# Minibinder mutations against DNA polymerase subunit beta

The target is DNA polymerase subunit beta from the TACK group, possibly a single domain of it.

Target sequence: MQRNIPEKIIKTIERLISELSKKYKIKEVYLFGSYAKGVWIKTSDIDLVVVSDDFEGIDFMTRLDIINRIIWEKRIRPFIEVIPLTPKELEEKKKYSAVIMDAKKYWIRIL

Starting binder: MITLEEFKDALDEDPMEVLPFISSDSVKDPKEFISFLKEALEILESSDLDEDESKGDGPTKKALRNNIELRLSYAEKKVQ

Predicted structure:
Amino acid sequence: MQRNIPEKIIKTIERLISELSKKYKIKEVYLFGSYAKGVWIKTSDIDLVVVSDDFEGIDFMTRLDIINRIIWEKRIRPFIEVIPLTPKELEEKKKYSAVIMDAKKYWIRIL
Amino acid sequence: MITLEEFKDALDEDPMEVLPFISSDSVKDPKEFISFLKEALEILESSDLDEDESKGDGPTKKALRNNIELRLSYAEKKVQ
Repeated sequence: MQRNIPEKIIKTIERLISELSKKYKIKEVYLFGSYAKGVWIKTSDIDLVVVSDDFEGIDFMTRLDIINRIIWEKRIRPFIEVIPLTPKELEEKKKYSAVIMDAKKYWIRIL
Repeated sequence: MITLEEFKDALDEDPMEVLPFISSDSVKDPKEFISFLKEALEILESSDLDEDESKGDGPTKKALRNNIELRLSYAEKKVQ
């Protein structure tokens, strides 16, 4: 459900997913934060949970490094904060992570 | 190889350019990386970057704080 999300933001998200898909089979993508809540301002950051089985065996900090490098190299703007998880890690965080427990109440599935 | 002055200059010019400095391979020694991140966080907090408004569609102060703090937490756990 994407009715309140600016097209520029959707295109930026799709650009990142396209770049990540060159390396990983992306299973699920959820938009959360201000854009998902509909309380965004023009300069708000984009917040995503990105889910892939291919993150298995890659430590979390390395996942962040890879994603931030893609964003930087490909000049993907506005900035996207990504939480890169395996499906198992997502299910665990739904139970124990304050951020995910709150976000799942309203997040928007993009993929 | 990286310096706090270079981090500060990047932050002032275009916050997106900060991303390479906070990468886990930017400083070879893990304890030096932790120290760098702590000092970078202090520079970020004292900067005039707005909490919720980006500069040039780069990360907001809030987004950079979140990124640095997450990396710091992870890095500190690995050296203990």

Every structure and outcome here is a computer prediction, and none has been measured.

## Helices 2 and 4 and the intervening loops

The first mutant combines R71H and Y74K in binder helix 4. Arg71 packs against the target's Met61 and Leu64 and forms a salt bridge with its Asp65, while Tyr74 rests on the target's Phe60 and Met61. Once these mutations are introduced, the binder is predicted to bind far more weakly. No reliable bound arrangement emerges. Giving up a salt bridge and an aromatic cover for a hydrophobic patch could explain this, but the two changes cannot be separated.

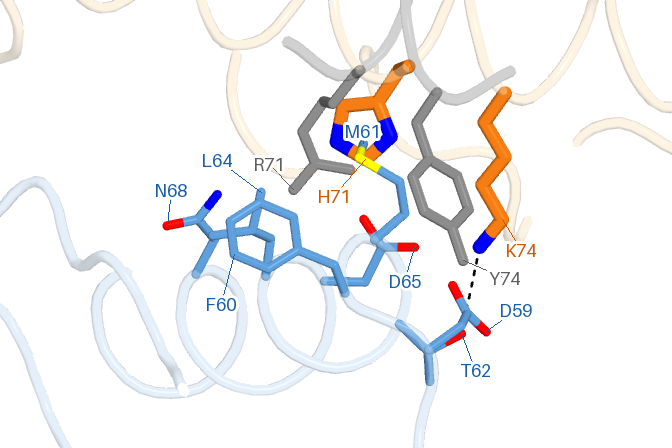
R71H and Y74K near target Phe60, Met61, Leu64 and Asp65, with old side chains gray, new ones orange and target residues blue. Each close-up shows one of several predicted models, with close polar atoms joined by dashes; only those that persist from model to model count as bonds in the text.

Next come M16Q in helix 2 and G56N in the loop before helix 4. Met16 lies against the target's Ile71, Arg77 and Phe79, and the Gly56 backbone hydrogen-bonds to that same arginine. With both mutations in place, predicted binding rises, and this mutant becomes the baseline. Gln16 still packs on target Arg77 and adds a hydrogen bond to the target backbone at Ile76, while Asn56 keeps glycine's backbone bond. The new bond is a plausible source of the gain, though either mutation could be responsible.

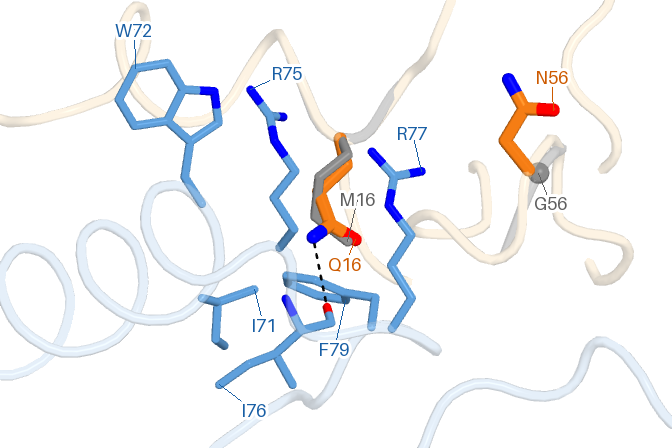
M16Q and G56N with target Ile71, Ile76, Arg77 and Phe79.

L19D and E53Q change Leu19 in helix 2, which packs against the target's Asn68, Trp72 and Phe79, and Glu53, a loop residue that only grazes the target's Thr43. Taken together, they appear to disfavor binding in the model. Gln53 stays as peripheral as before. Asp19 gains a salt bridge to target Arg69 but loses target Phe79, and the hydrogen bond from binder Asn67 to target Asn68 disappears. The new charge pair may not repay the lost hydrophobic packing.

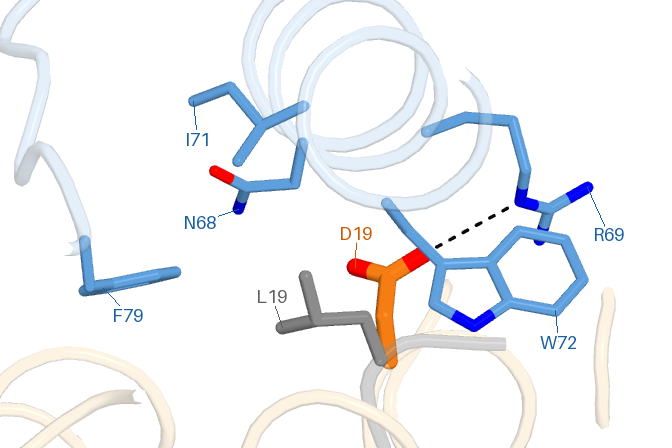
L19D with target Asn68, Arg69, Trp72 and Phe79.

I22K replaces a helix 2 isoleucine that just brushes the target's Asp65. With I22K in place, the binder is predicted to fall far short of the baseline. Lys22 finds no lasting partner, the binder shifts, and its Ala63 and Asn67 lose contact with target Asp45 and Asn68, respectively. Ile22 may matter more for supporting the binder's shape than for touching the target.

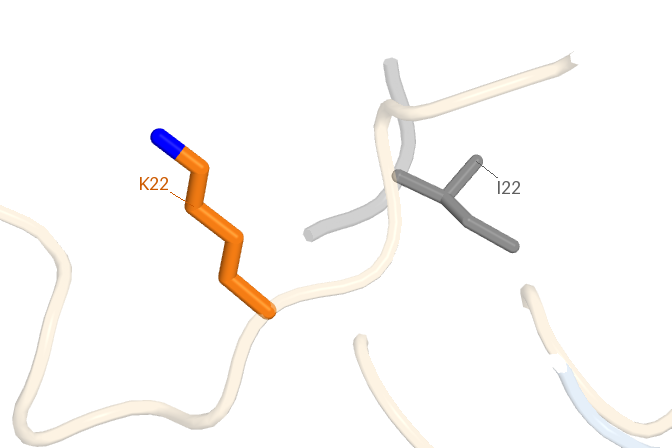
I22K, with the old binder laid onto the new pose and no target residue close enough to draw.

N56E alters the loop residue whose backbone bonds to the target's Arg77. The predicted consequence is that binding worsens. Glu56 keeps the backbone bond and forms no salt bridge with the arginine, so the contacts leave the decline unexplained.

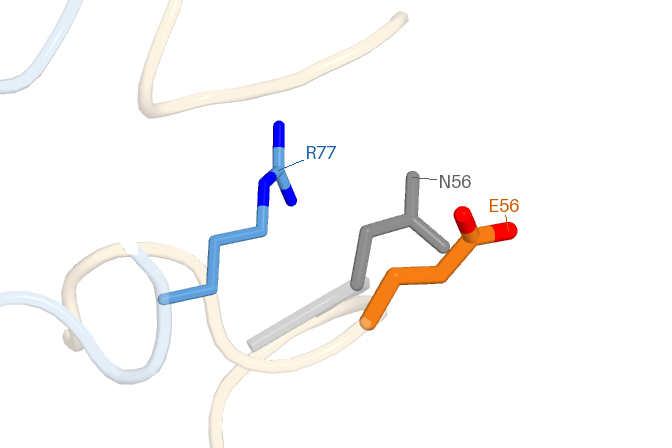
N56E beside target Arg77.

L19N, this time a lone mutation, revisits the leucine lying on the target's Asn68, Trp72 and Phe79. This mutant's affinity is estimated to be far lower than the baseline's. Asn19 only skims those residues, while binder Ala63 loses target Phe79 and binder Asn67 loses target Asn68. Asparagine is close to leucine in size, which suggests that this aromatic surface needs leucine's hydrophobic character.

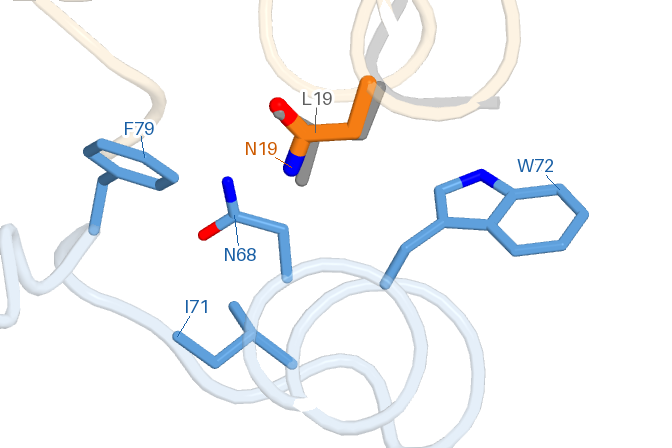
L19N with target Asn68, Trp72 and Phe79.

## The loop before helix 4 and the face of helix 2

T60S removes a methyl group from binder Thr60, which packs on the target's Asp45 and hydrogen-bonds to it through backbone and side chain. Once T60S is introduced, the predicted binding is neither tighter nor weaker, and the baseline keeps threonine. Ser60 preserves the hydrogen bonding without the packing, so the methyl group seems dispensable.

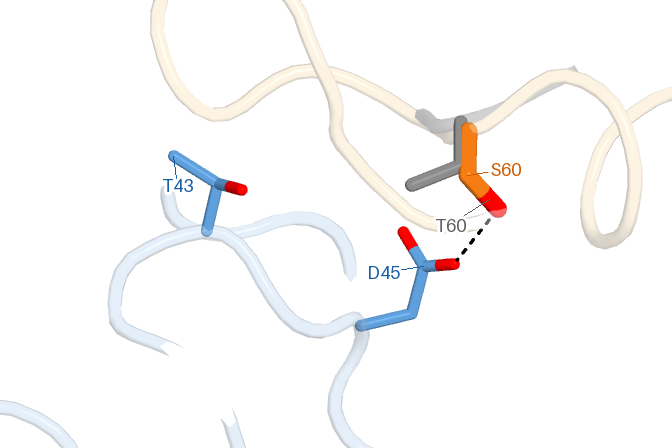
T60S with target Thr43 and Asp45.

G58N adds a side chain at a loop glycine that lightly touches the target's Asp45, Arg77 and Phe79. With G58N in place, predicted binding falls steeply. The model cannot place the binder with confidence. Glycine may be needed because space is tight, or because the loop adopts backbone angles that other residues tolerate poorly.

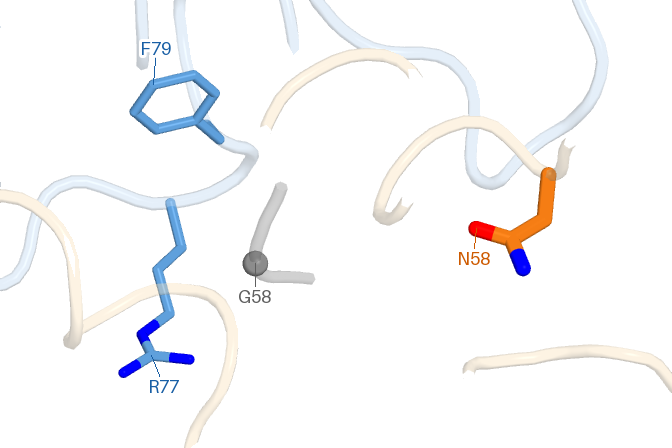
G58N laid onto the earlier design's pose, near target Arg77 and Phe79.

D14I and E53M make two acidic loop residues hydrophobic. Asp14 forms a salt bridge with the target's Arg77, and Glu53 sits at the fringe of its Thr43. As a pair, the mutations are predicted to disfavor binding strongly. Neither new residue holds a steady contact, and binder Asn67 lets go of target Asn68. The lost salt bridge is the likelier cause, although E53M may contribute.

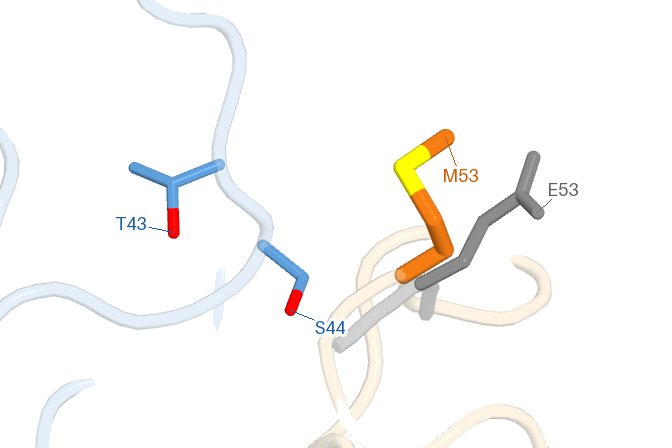
E53M near target Thr43 and Ser44.

G58H puts a ring on the glycine beside the target's Asp45, Arg77 and Phe79. With G58H in place, the modelled binder underperforms the baseline by a wide margin. As with asparagine, no dependable complex forms. A similar result from two different side chains strengthens the inference that this position needs glycine.

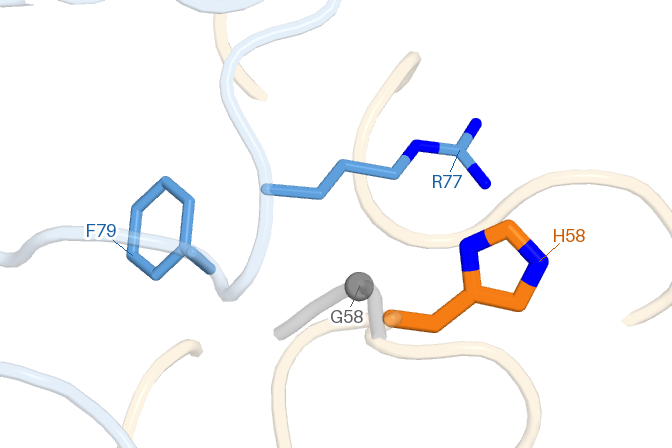
G58H near target Arg77 and Phe79.

L19S comes paired with F33D in helix 3. Leu19 covers the target's Asn68, Trp72 and Phe79, whereas Phe33 hardly reaches its Met61. The computed result is that binding worsens sharply. Ser19 retains only target Trp72, and Asp33 has no stable partner. New contacts from binder Glu53 and Ser54 to target Ile41 and Thr43 do not make up the difference. This fits the earlier polar replacements of Leu19, but a charge at position 33 might also unsettle the binder's core.

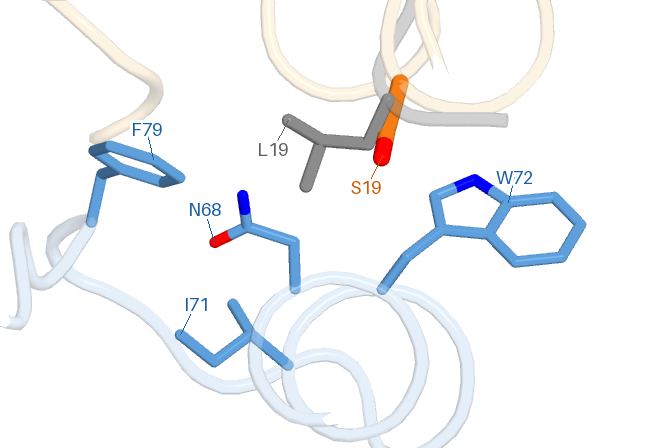
L19S with target Asn68, Trp72 and Phe79.

Q16L and P20W both lie in helix 2. Gln16 bonds to the target backbone at Ile76 and packs on its Arg77, and Pro20 rests on its Trp72. The mutant's affinity is estimated to be much lower than the baseline's. Leu16 packs on target Arg75 and Arg77 but cannot make the side-chain hydrogen bond, while Trp20 still meets target Trp72. The missing bond, the extra bulk or a change in helix shape without proline could each be at fault.

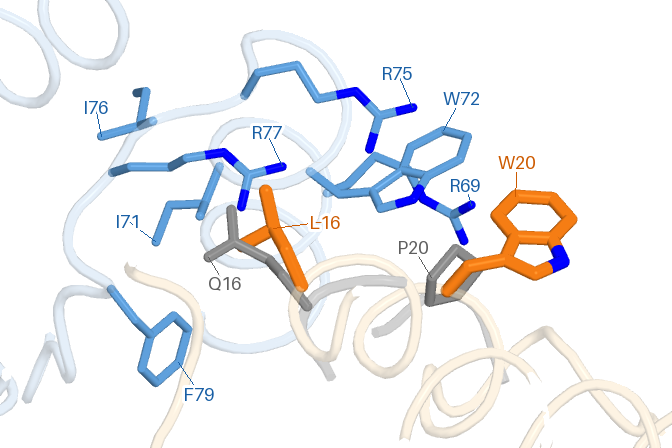
Q16L and P20W with target Trp72, Arg75, Ile76 and Arg77.

D57H and P59F change the loop on either side of binder Gly58. Asp57 forms a salt bridge with the target's Lys8, packs on its Arg77 and Pro78, and pairs backbone to backbone with its Phe79, on which binder Pro59 also rests. Once both mutations are introduced, the binder is expected to be far weaker. It docks differently, with His57 and Phe59 now at target Phe60 and Met61. The relocation suggests that the original loop helps set the binder's orientation.

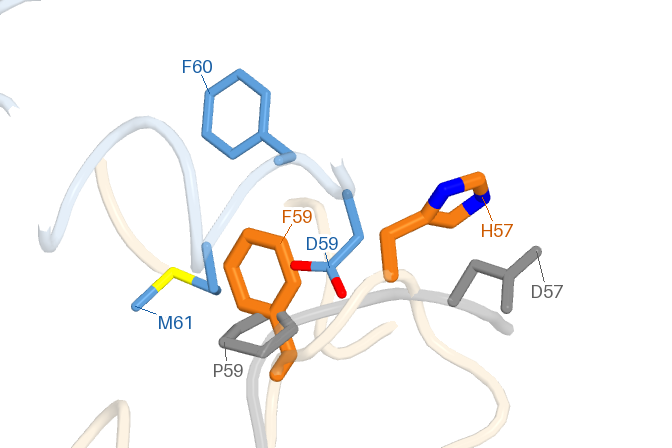
D57H and P59F near target Asp59, Phe60 and Met61, with the old binder laid onto the new pose.

## Helix 4 and the neighboring loops

R71F replaces the arginine that packs along the target's Met61, Leu64 and Asp65, bonds to the backbone of that leucine and forms a salt bridge with the aspartate. With R71F in place, predicted binding drops heavily. Phe71 keeps the packing on target Met61 and Leu64 but none of the polar links. Contacts also rearrange elsewhere, with binder Ser24 losing its side-chain bond to target Asp65. Packing alone apparently cannot replace arginine's charge and hydrogen bonding.

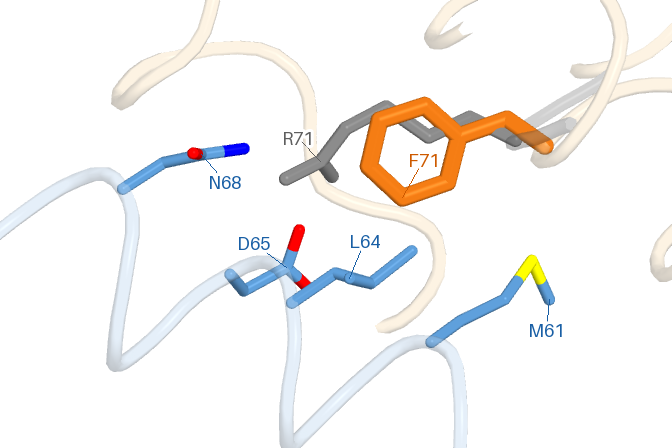
R71F with target Met61, Leu64 and Asp65.

I2T and L70I alter Ile2, near the binder's N-terminus and without a steady target contact, and Leu70, which packs from helix 4 onto the target's Phe60 and Leu64. Together they appear to favor binding in the prediction, and both pass into the baseline. Thr2 makes no steady contact either, and Ile70 packs only on target Phe60. The contacts do not account for the gain, and neither mutation can be credited alone.

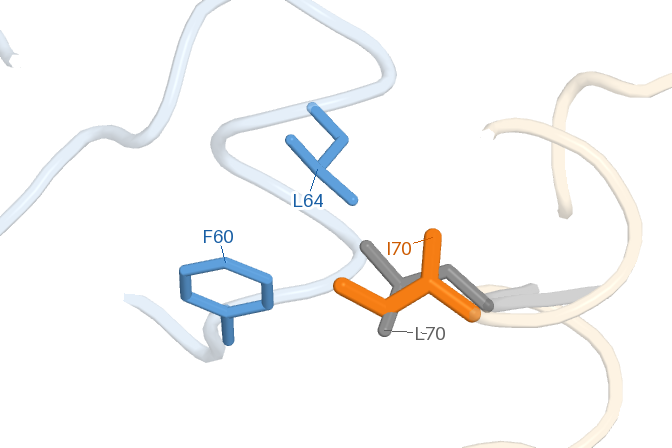
L70I with target Phe60 and Leu64.

P59T swaps the loop proline that rests on the target's Phe79. With P59T in place, the binder is predicted to trail the baseline badly. Thr59 still packs there, but the backbone bond to target Phe79 moves from binder Asp57 to Gly58. Asp57 also leaves target Pro78, and binder Thr60 loses its backbone bond to target Asp45. Proline's rigid ring probably keeps its neighbors aligned.

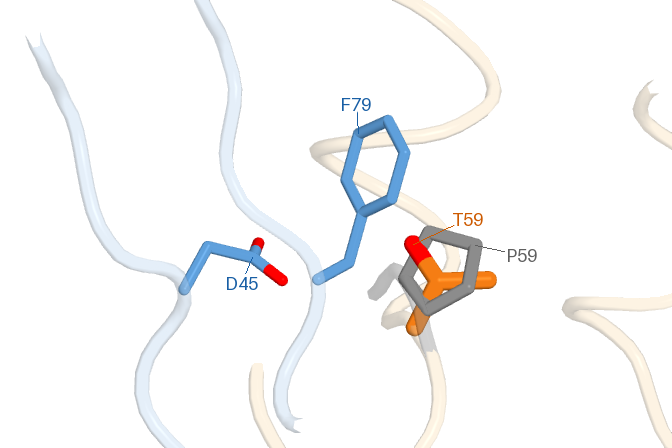
P59T with target Asp45 and Phe79.

A63H and Y74M both enter helix 4, where Ala63 fits against the target's Asp45, Phe79 and Glu81, and Tyr74 covers its Phe60 and Met61. Modelled binding worsens. Both new residues keep those packing partners, and His63 even adds a hydrogen bond to target Asp45. The contacts offer no clear explanation, though crowding at position 63 or loss of the aromatic ring at 74 is possible.

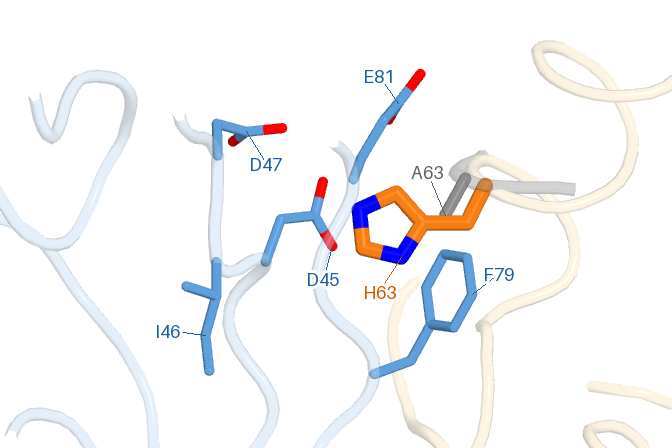
A63H with target Asp45, Phe79 and Glu81.

S24T adds a methyl group to the loop serine after helix 2, which packs on the target's Met61 and hydrogen-bonds to its Asp65 through backbone and side chain. The mutant's affinity is estimated to be higher than the baseline's, so S24T is kept. Thr24 retains the hydrogen bonding and now packs on target Asp65 instead of Met61. Elsewhere, binder Ile70 reaches target Met61, Tyr74 bonds to target Asp59, and Glu53 meets target Ile41. The branched side chain may steady the loop and seat the binder more closely.

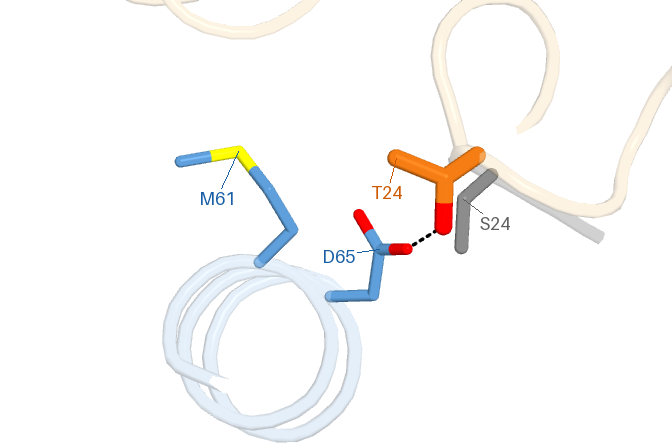
S24T with target Met61 and Asp65.

## The whole interface

The best design carries I2T, M16Q, S24T, G56N and L70I. It is predicted to bind far better than the starting binder, with a confidently modelled interface.

Final binder: MTTLEEFKDALDEDPQEVLPFISTDSVKDPKEFISFLKEALEILESSDLDEDESKNDGPTKKALRNNIEIRLSYAEKKVQ

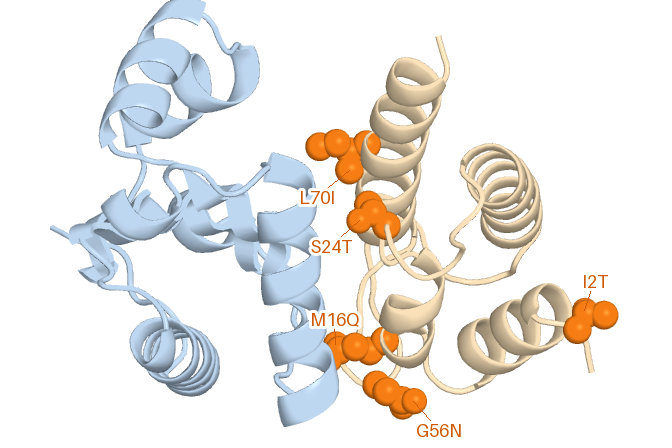
The final complex, with the target pale blue, the binder pale orange and side chains that differ from the start as orange spheres.

Around the target's Trp72 and Phe79, the predictions favor hydrophobic packing from binder Leu19, with Pro20 alongside. Near target Ile76 and Arg77, they favor a hydrogen-bonding glutamine at binder position 16 and an acid at 14, although both were changed only in double mutants.

In the loop before helix 4, the favored pattern is Asn56, Asp57, Gly58 and Pro59, which presents the binder's backbone to target Arg77 and Phe79 and an acid to target Lys8. Target Asp45 is served about equally by threonine or serine at binder position 60. Target Asp65 is best met by binder Thr24 and Arg71, while Ile70 and Tyr74 cover the hydrophobic patch around target Met61 and Leu64.

The predictions argue against polar residues at binder position 19, lysine at 22, glutamate at 56, a side chain at 58, and giving up Pro59 or Arg71. They favor preserving the loop's shape and the existing pairings, since an added salt bridge or hydrogen bond does not by itself ensure better predicted binding.